A methionine just short of the C terminus, followed by two isoleucines, marks the binding site on our target, the MPN domain of the UPF0758 protein CD630_11440 from Clostridioides difficile. Beside this hydrophobic tail lies a helix rich in charged side chains. Every structure and outcome below is a computed prediction, plausible but untested by experiment.

Target sequence: KIMNPWDIQRYYMDSLRYLKKEVFKAVLLNTKNEIISDVDVSIGTLSSSLVHPREVFKEAIRRSASKIIVMHNHPSGSVEPSREDKNITSRLIKCGEIIGIEIIDHIIIGDGLYFSFKENMII

Starting binder, a nanobody: EVQLVESGGGLVQAGESLRLSCAASGSLDDFLSLGWYRQPPGKQREGVAAILGNGKLKYAESVKGRFAISKANAKNTVYLQMNSLRPEDTAVYYCKVFNMDGEYWGQGTQVTVSS

Computed backbone of the complex, before any changes:
Amino acid sequence: KIMNPWDIQRYYMDSLRYLKKEVFKAVLLNTKNEIISDVDVSIGTLSSSLVHPREVFKEAIRRSASKIIVMHNHPSGSVEPSREDKNITSRLIKCGEIIGIEIIDHIIIGDGLYFSFKENMII
Amino acid sequence: EVQLVESGGGLVQAGESLRLSCAASGSLDDFLSLGWYRQPPGKQREGVAAILGNGKLKYAESVKGRFAISKANAKNTVYLQMNSLRPEDTAVYYCKVFNMDGEYWGQGTQVTVSS
């Protein structure tokens, strides 16, 4: 059960912080904020062509998720969102509003650090 | 590049109101988040209120119903109306814009609420 951004980043920190490539992960939640599943949407340098809304939402629809938290790591260890991170996030939020499966946070994982778009009042 | 200048801070009694202003020297047309943060004495900086790029307003639970954020497009200015002030609202208040190019902060304005 996920209660806040600190809970979910802590759960995934060790699996993501040491990766040498960027991995974009969709964490699928039910109406009770329990994790149904997580899926790796992209491996390698993130771009809007590799992290497309259709890839994120097709899994959410298949699994009957009510909400999605998206996550990715920065192999550099820093957590500042890139321009591409911001673009991808904006697109996913718009799609979620239309589809009815809300993107409730985007969390960037660094080396023991994280950045939550929700905590920074961006979502 | 956006430069932000806060004003309107000061010393007030509990229960009174203040209105903070944040004047921008650059365009505020394309932003992901535009809002106010505060740093209470000896504590970490925390979010207070924001206008999101889609027009939605967000408020910290501690200020809901008391604070109101607004934007005057003609004046390129963002406001924070702070009503029913409490001593725990004492902090340095910062204006922030988060856009595609980066994160820009003002220098802050002190708000002190005495009991």
């Amino acid at each position: 059960k996920i209660m806040n951004p600190w809970d979910i980043q802590r759960y995934y920190m060790d699996s993501l912080r040491y990766l040498k490539k960027e991995v974009f992960k969709a964490v699928l939640l039910n109406t009770k904020n329990e994790i149904i599943s997580d899926v790796d949407v992209s491996i390698g340098t993130l771009s809007s062509s590799l992290v497309h809304p259709r890839e994120v939402f097709k899994e959410a629809i298949r699994r009957s998720a009510s909400k999605i938290i998206v996550m990715h790591n920065h192999p550099s260890g820093s957590v500042e969102p890139s321009r591409e991170d911001k673009n991808i996030t904006s697109r996913l939020i718009k799609c979620g509003e239309i589809i009815g499966i809300e993107i409730i946070d985007h969390i960037i994982i660094g080396d023991g650090l994280y950045f939550s778009f929700k905590e920074n009042m961006i979502i | 590049e956006v430069q932000l200048v806060e004003s309107g801070g000061g010393l007030v009694q509990a229960g009174e109101s203040l209105r903070l202003s944040c004047a921008a020297s650059g365009s505020l047309d394309d932003f992901l988040s535009l809002g106010w943060y505060r740093q209470p004495p000896g504590k970490q900086r925390e979010g207070v209120a924001a206008i999101l790029g889609n027009g939605k307003l967000k408020y910290a639970e501690s200020v809901k119903g008391r604070f109101a954020i607004s934007k005057a497009n003609a004046k390129n200015t963002v406001y924070l109306q702070m009503n029913s002030l409490r001593p725990e609202d004492t902090a340095v208040y910062y204006c922030k814009v988060f856009n595609m190019d980066g994160e820009y902060w003002g220098q802050g304005t002190q708000v002190t609420v005495s009991s």

Numbering is sequential along each chain, with no antibody scheme. At the start, the binder's CDR2 loop meets target E97 and the tail, M121 to I123, while CDR3 reaches target R83, K86 and N87. Each mutant is made from the baseline, the best design so far, and all swaps are in the binder.

Q: Binder N99 hydrogen-bonds through its backbone to target K86, D101 forms a salt bridge with target R83, and G102 grazes target K86. Is N99->K + D101->T + G102->W predicted to bind more tightly or more loosely than the baseline?

A: Far more loosely, with no reliable pose. Removing an acid and adding a lysine beside two basic target residues may be to blame, as may the tryptophan's bulk.

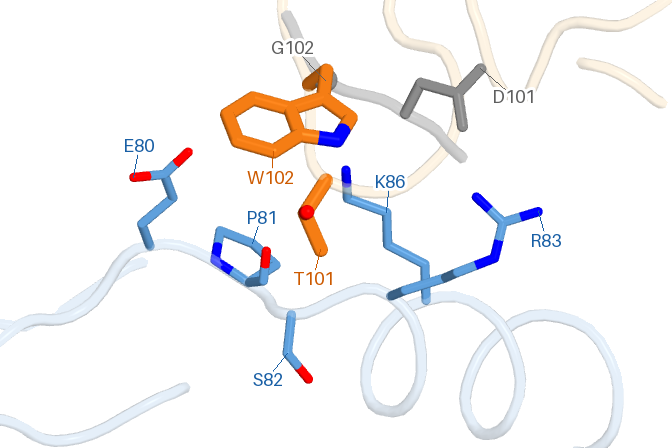
D101->T + G102->W laid onto the baseline pose near target R83 and K86, with old side chains gray, new ones orange and target residues blue. Throughout, dashed lines are the polar contacts of just the one model drawn; the discussion ignores those that don't recur across predictions.

Q: Binder L52 rests against target I122 and I123, while K58 brushes target M121 and I123. Is L52->R + K58->N a gain or a loss for binding?

A: A large predicted gain, and this becomes the baseline. Binder R52 keeps contact with target I123, forms a salt bridge with target E102 and hydrogen-bonds to the target I103 backbone. Binder N58 bonds to the target K118 backbone and lies against target M121. The pose shifts, moving binder L32 onto target S90 and I93 and pairing binder D30 with target K94. Arginine plausibly suits this spot because its stem can cover hydrophobic surface while its tip reaches polar partners, though both swaps share the credit.

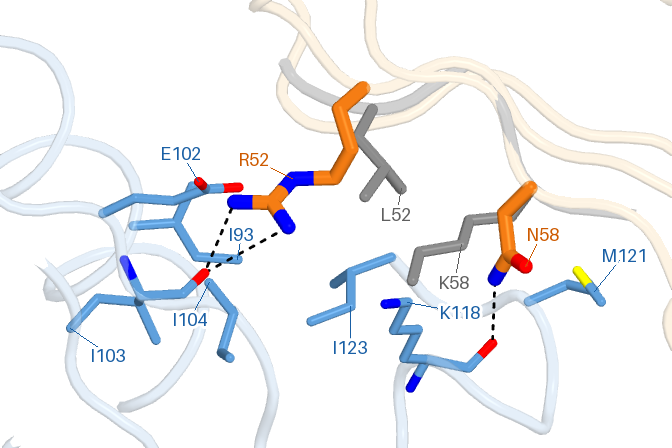
L52->R + K58->N near target E102, I103, K118 and M121, with the old binder laid onto the new pose.

Q: Binder S33 now touches target I123, and K56 pairs with target E102. How does binding shift, if at all, with S33->M + K56->R?

A: It is predicted to shift sharply downward, and no dependable pose emerges. Since arginine preserves the charge at 56, methionine crowding the target's tail is the likelier cause.

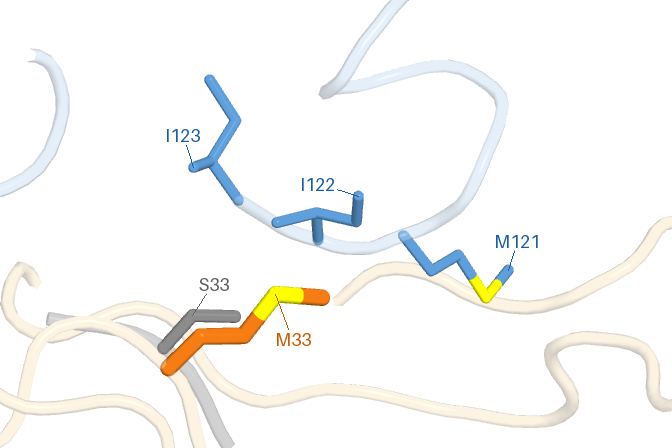
S33->M beside target M121, I122 and I123.

Q: Binder G53 scarcely reaches target E97, and K56 has its salt bridge to target E102. Where does G53->R + K56->H land relative to the baseline?

A: Above it in the prediction, so both swaps carry forward. Binder R53 forms a salt bridge with target E97, and H56 holds target E102 by a hydrogen bond. The new charge pair seems to outweigh the costs: R53 sits near the like-charged target K94, and the salt bridges from binder positions 30 and 56 are gone.

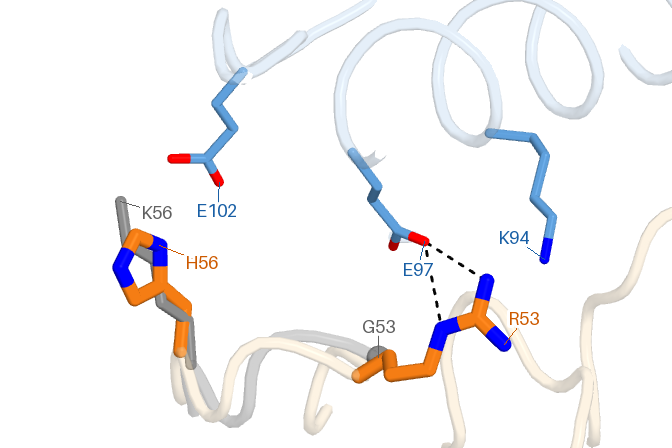
G53->R + K56->H with target K94, E97 and E102.

Q: Binder H56 bonds to target E102, F98 nestles among target K86, S90, I122 and I123, and E103 pairs with target K86. Does H56->R + F98->W + E103->M cost us anything in binding?

A: No cost; predicted binding holds about level, and the baseline stays. Binder R56 forms a salt bridge with target E102, and W98 extends to target T89, I93 and F117, but M103 gives up the charge pair with target K86. Gains and losses may cancel.

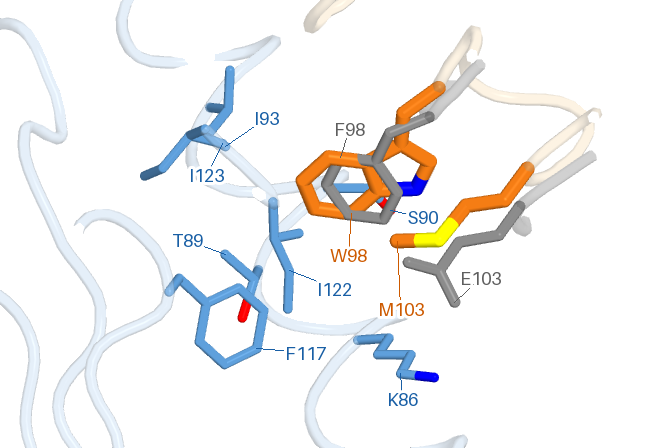
F98->W + E103->M among target K86, T89, I93 and F117.

Q: Binder S33 touches target I123, R52 engages target E102, I103 and I123, and F98 sits between the target's helix and tail. Does S33->D + R52->M + F98->L leave the target bound more firmly than the baseline does?

A: No, far less firmly in the model. The binder adopts a different pose, with all three new side chains against target F115. Losing both the arginine's polar contacts and the aromatic ring probably undermines the original placement.

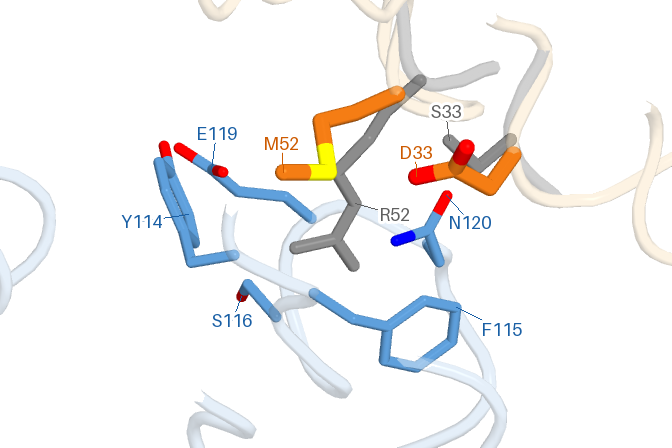
R52->M + S33->D near target Y114, F115 and E119, with the old binder laid onto the new pose.

Q: Binder Y59 and K96 only skim target M121, and K96 also brushes target I122. Is Y59->F + K96->Q a tighter or a looser binder than the baseline?

A: Looser, by prediction. Both new residues still skim target M121, so the contacts do not explain the drop.

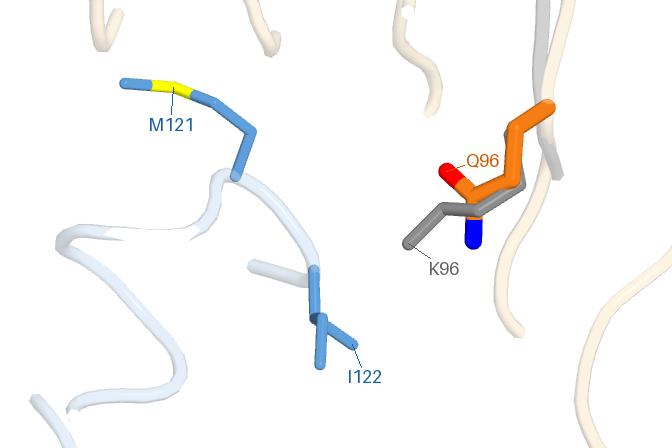
K96->Q beside target M121 and I122.

Q: Binder R52 pairs with target E102, and F98 lies against target K86, S90 and the tail. Is R52->M + F98->W a gain or a loss for binding?

A: A large computed loss, with no trustworthy pose. The tryptophan is tolerated in an earlier combination, so suspicion falls on methionine, which cannot replace the arginine's salt bridge or its hydrogen bond to the target backbone.

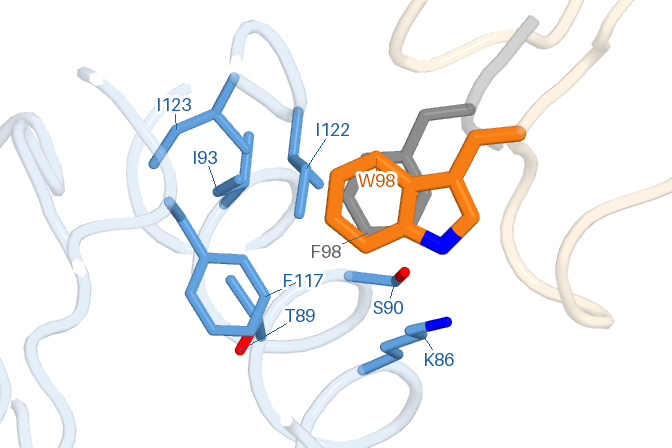
F98->W among target K86, S90, F117 and I122.

Q: Binder S33 contacts target I123, and M100 lies along target S90, R91 and K94. How does binding shift, if at all, with S33->L + M100->S?

A: Modelled binding shifts far downward. Binder L33 still touches target I123 and S100 hydrogen-bonds to target K94, but binder Y37 loses its bonds to the backbone of target N120 and I122, and binder A50 leaves target M121. Leucine may wedge the tail away, while serine covers less of the helix.

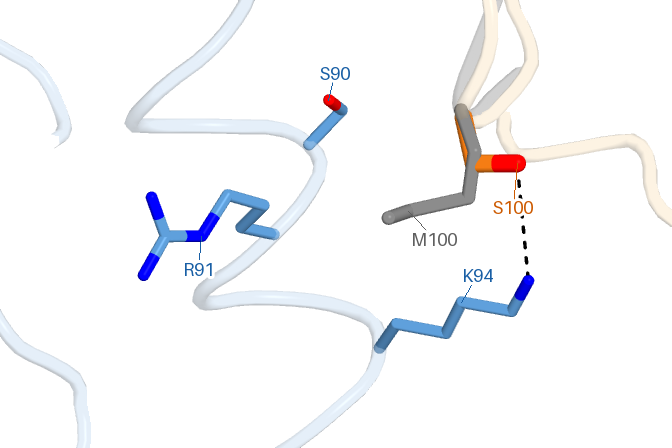
M100->S with target S90, R91 and K94.

Q: Binder K96 grazes the target's tail, and M100 covers target S90, R91 and K94. Where does K96->L + M100->Y land relative to the baseline?

A: Below it, as computed. Binder Y100 hydrogen-bonds to target S90 and K94, but L96 has no lasting contact, and binder Y37 loses its bonds to the backbone of target M121 and I122. Both mutants lacking binder K96 fall behind, suggesting that it supports the interface indirectly.

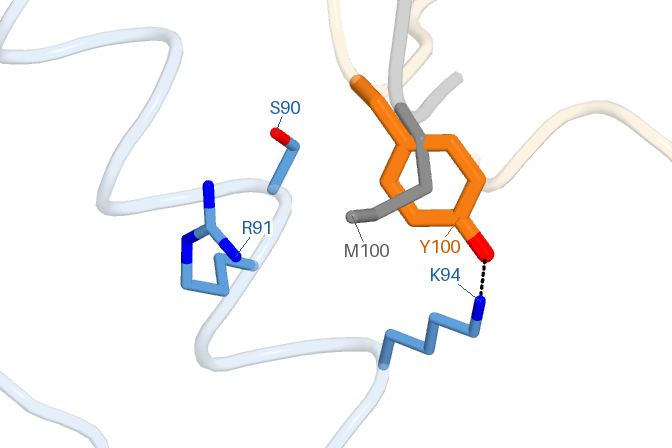
M100->Y with target S90, R91 and K94.

Q: Binder R52 and E103 form salt bridges with target E102 and K86, respectively. Does R52->V + E103->M cost us anything in binding?

A: Yes, much of the predicted binding is lost, and the pose is uncertain. Neither new residue can form a salt bridge. Because an earlier mutant tolerates binder M103, the short valine is the stronger suspect.

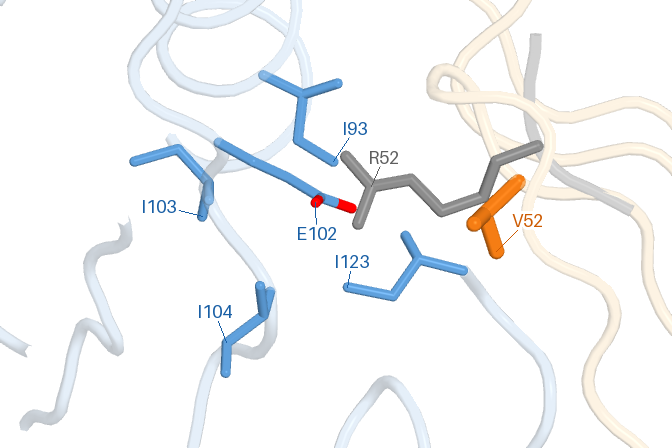
R52->V laid onto the baseline pose near target E102, I103 and I123.

Q: Binder L34 has no stable target contact, while N54 and H56 both hydrogen-bond to target E102. Does L34->M + N54->L + H56->R leave the target bound more firmly?

A: Yes, more firmly in the model, and this becomes the baseline. Binder R56 forms a salt bridge with target E102 and leans on target I104, L54 rests against target E97, and R52 gains contact with target I93. Binder M34 stays off the interface. Better charge pairing and packing around CDR2 probably help, although no swap is isolated.

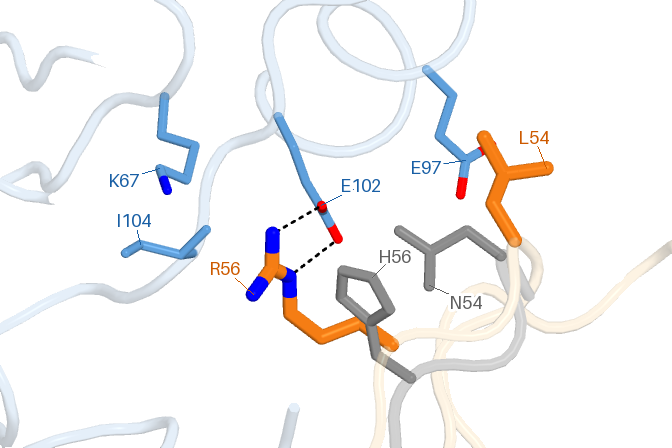
H56->R + N54->L with target K67, E97, E102 and I104.

Q: Binder M100 lies on target S90, R91 and K94, and E103 pairs with target K86. Is M100->W + E103->F a tighter or a looser binder than the baseline?

A: Predicted to be far looser. Binder W100 turns up on another patch, including target M3, I69 and D105, while F103 meets target K118. The two large rings may fit poorly along the helix, and the salt bridge is forfeited.

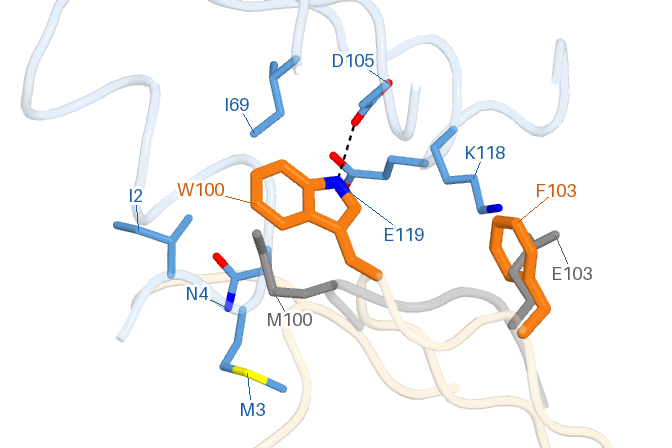
M100->W + E103->F near target M3, I69, D105 and K118, with the old binder laid onto the new pose.

Q: Binder L32 presses against target S90, I93 and K94, and A50 against target M121. Is L32->T + A50->E a gain or a loss for binding?

A: A heavy predicted loss, without a convincing pose. Threonine offers the helix less hydrophobic surface, and glutamate would put a charge against the target's methionine; either could be responsible.

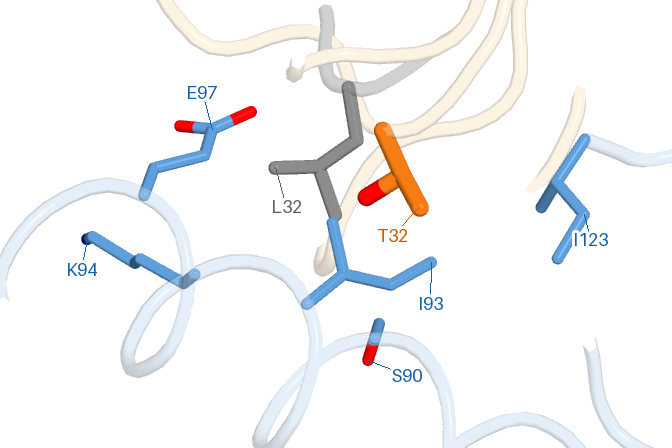
L32->T laid onto the baseline pose near target S90, I93 and K94.

Q: Binder L32 lies on the target's helix, S33 bonds to the target I122 backbone, and F98 spans helix and tail. How does binding shift, if at all, with L32->T + S33->R + F98->L?

A: It shifts steeply downward in the prediction. Binder T32 keeps only target K94, and L98 makes no steady contact. Binder R33 bonds to the target M121 backbone, but binder Y37 loses much of its hold on the tail. That echoes the S33->L mutant and suggests that bulk at 33 is disruptive.

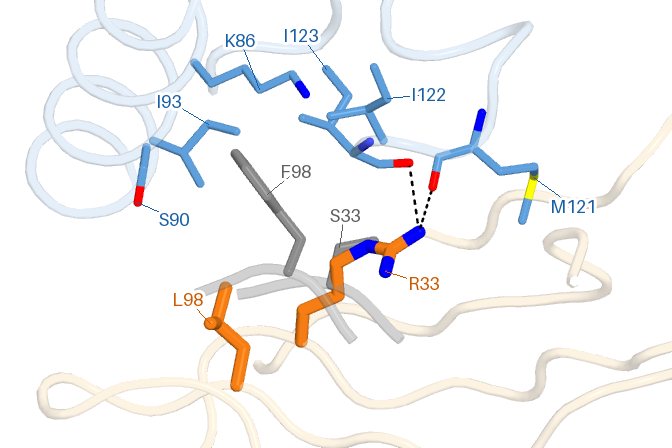
S33->R + F98->L with target K86, S90, M121, I122 and I123.

Q: Binder R56 contacts target E102 and I104, and F98 contacts target K86, S90, I122 and I123. Where does R56->A + F98->G land relative to the baseline?

A: Far below it, as modelled. Binder A56 hardly reaches target E102, G98 has no persistent contact, and binder S33 lets go of the tail. The trimming removes a salt bridge and probably leaves a cavity in place of the ring.

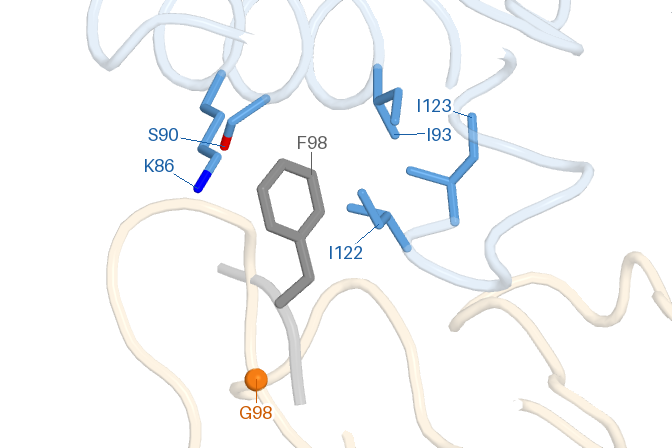
F98->G among target K86, S90, I122 and I123.

Q: Binder R52 engages target I93, E102, I103 and I123, and N58 bonds to the backbone of target K118 and I123. Does R52->L + N58->K cost us anything in binding?

A: Yes, predicted binding falls greatly, and no clear pose is found. These swaps restore the starting residues, so the later improvements apparently depend on the polar contacts from this pair.

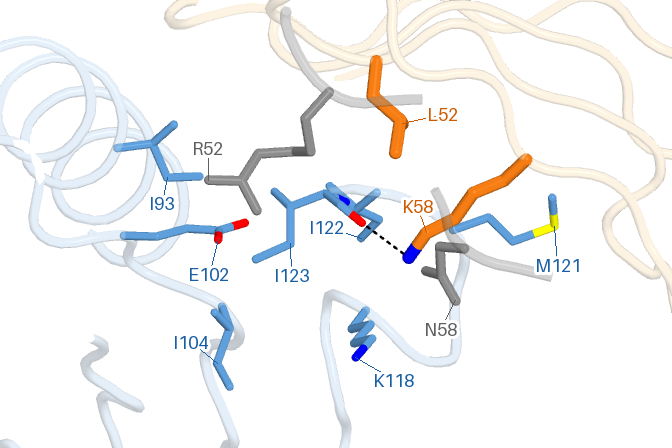
R52->L + N58->K with target E102, K118, M121 and I123.

Q: Binder R52 ties target E102 to the neighbouring I103 backbone, and F98 rests on target K86, S90, I122 and I123. Does R52->K + F98->I leave the target bound more firmly?

A: No, far less firmly by prediction, and the pose is unresolved. Keeping positive charge and hydrophobicity is seemingly not enough: lysine lacks arginine's broad hydrogen-bonding tip, and isoleucine lacks a flat ring.

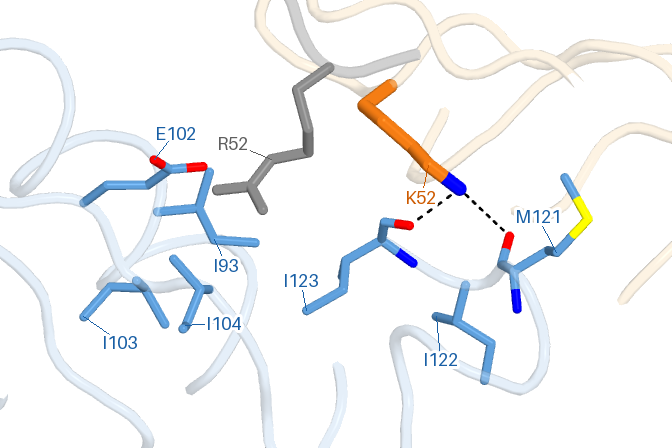
R52->K with target I93, E102, I103 and I123.

Q: Besides its polar contacts, binder R52 touches target I93 and I123, while F98 fills the space between the target's helix and tail. Is R52->K + F98->Y a tighter or a looser binder than the baseline?

A: Far looser in the model. Binder K52 keeps the salt bridge and backbone bond but loses target I93, and Y98 hydrogen-bonds to the backbone of target K86 and S90. These contacts hardly explain so large a drop, though poorer packing or the cost of burying a hydroxyl may contribute.

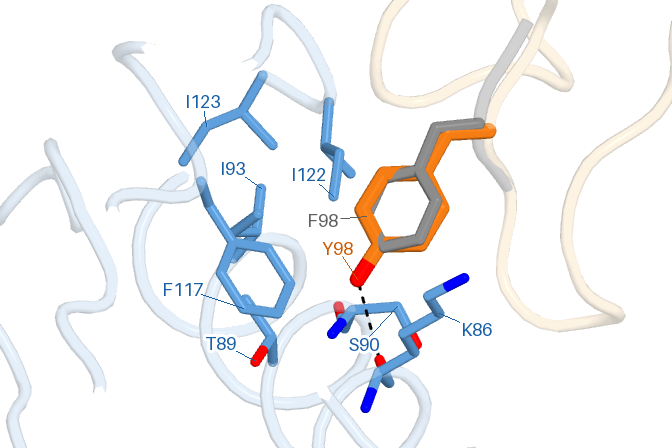
F98->Y among target K86, S90, I122 and I123.

The best design overall carries L34->M + L52->R + G53->R + N54->L + K56->R + K58->N. It has a confidently modelled interface and is predicted to bind far better than the start.

Final sequence: EVQLVESGGGLVQAGESLRLSCAASGSLDDFLSMGWYRQPPGKQREGVAAIRRLGRLNYAESVKGRFAISKANAKNTVYLQMNSLRPEDTAVYYCKVFNMDGEYWGQGTQVTVSS

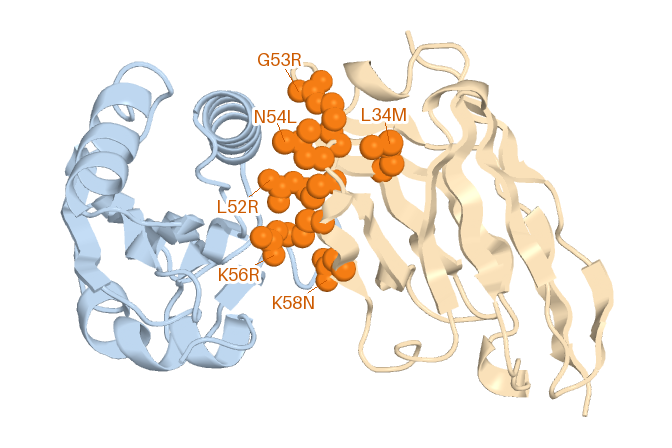
The whole final complex, with the target pale blue, the binder pale orange and side chains that differ from the start as orange spheres.

The predictions favor a positively charged CDR2 facing the target's acids: binder R52 and R56 at target E102, and binder R53 at target E97. Every mutant that replaces R52 fares far worse, even with lysine, though each carries another swap too. The target's tail is best held through its backbone, by binder S33, Y37 and N58, with the small binder A50 against target M121.

Along the target's helix, the predictions favor hydrophobic L32 and M100 in the binder, and an aromatic ring at binder position 98 between helix and tail. Phenylalanine serves there, and tryptophan is tolerated in one combination, as is losing the salt bridge from binder E103 to target K86. Judging from combined swaps, the changes to avoid in the binder are bulk or charge at 33, an acid at 50, a shorter polar residue at 32, a non-aromatic residue at 98, and the removal of R52 or K96.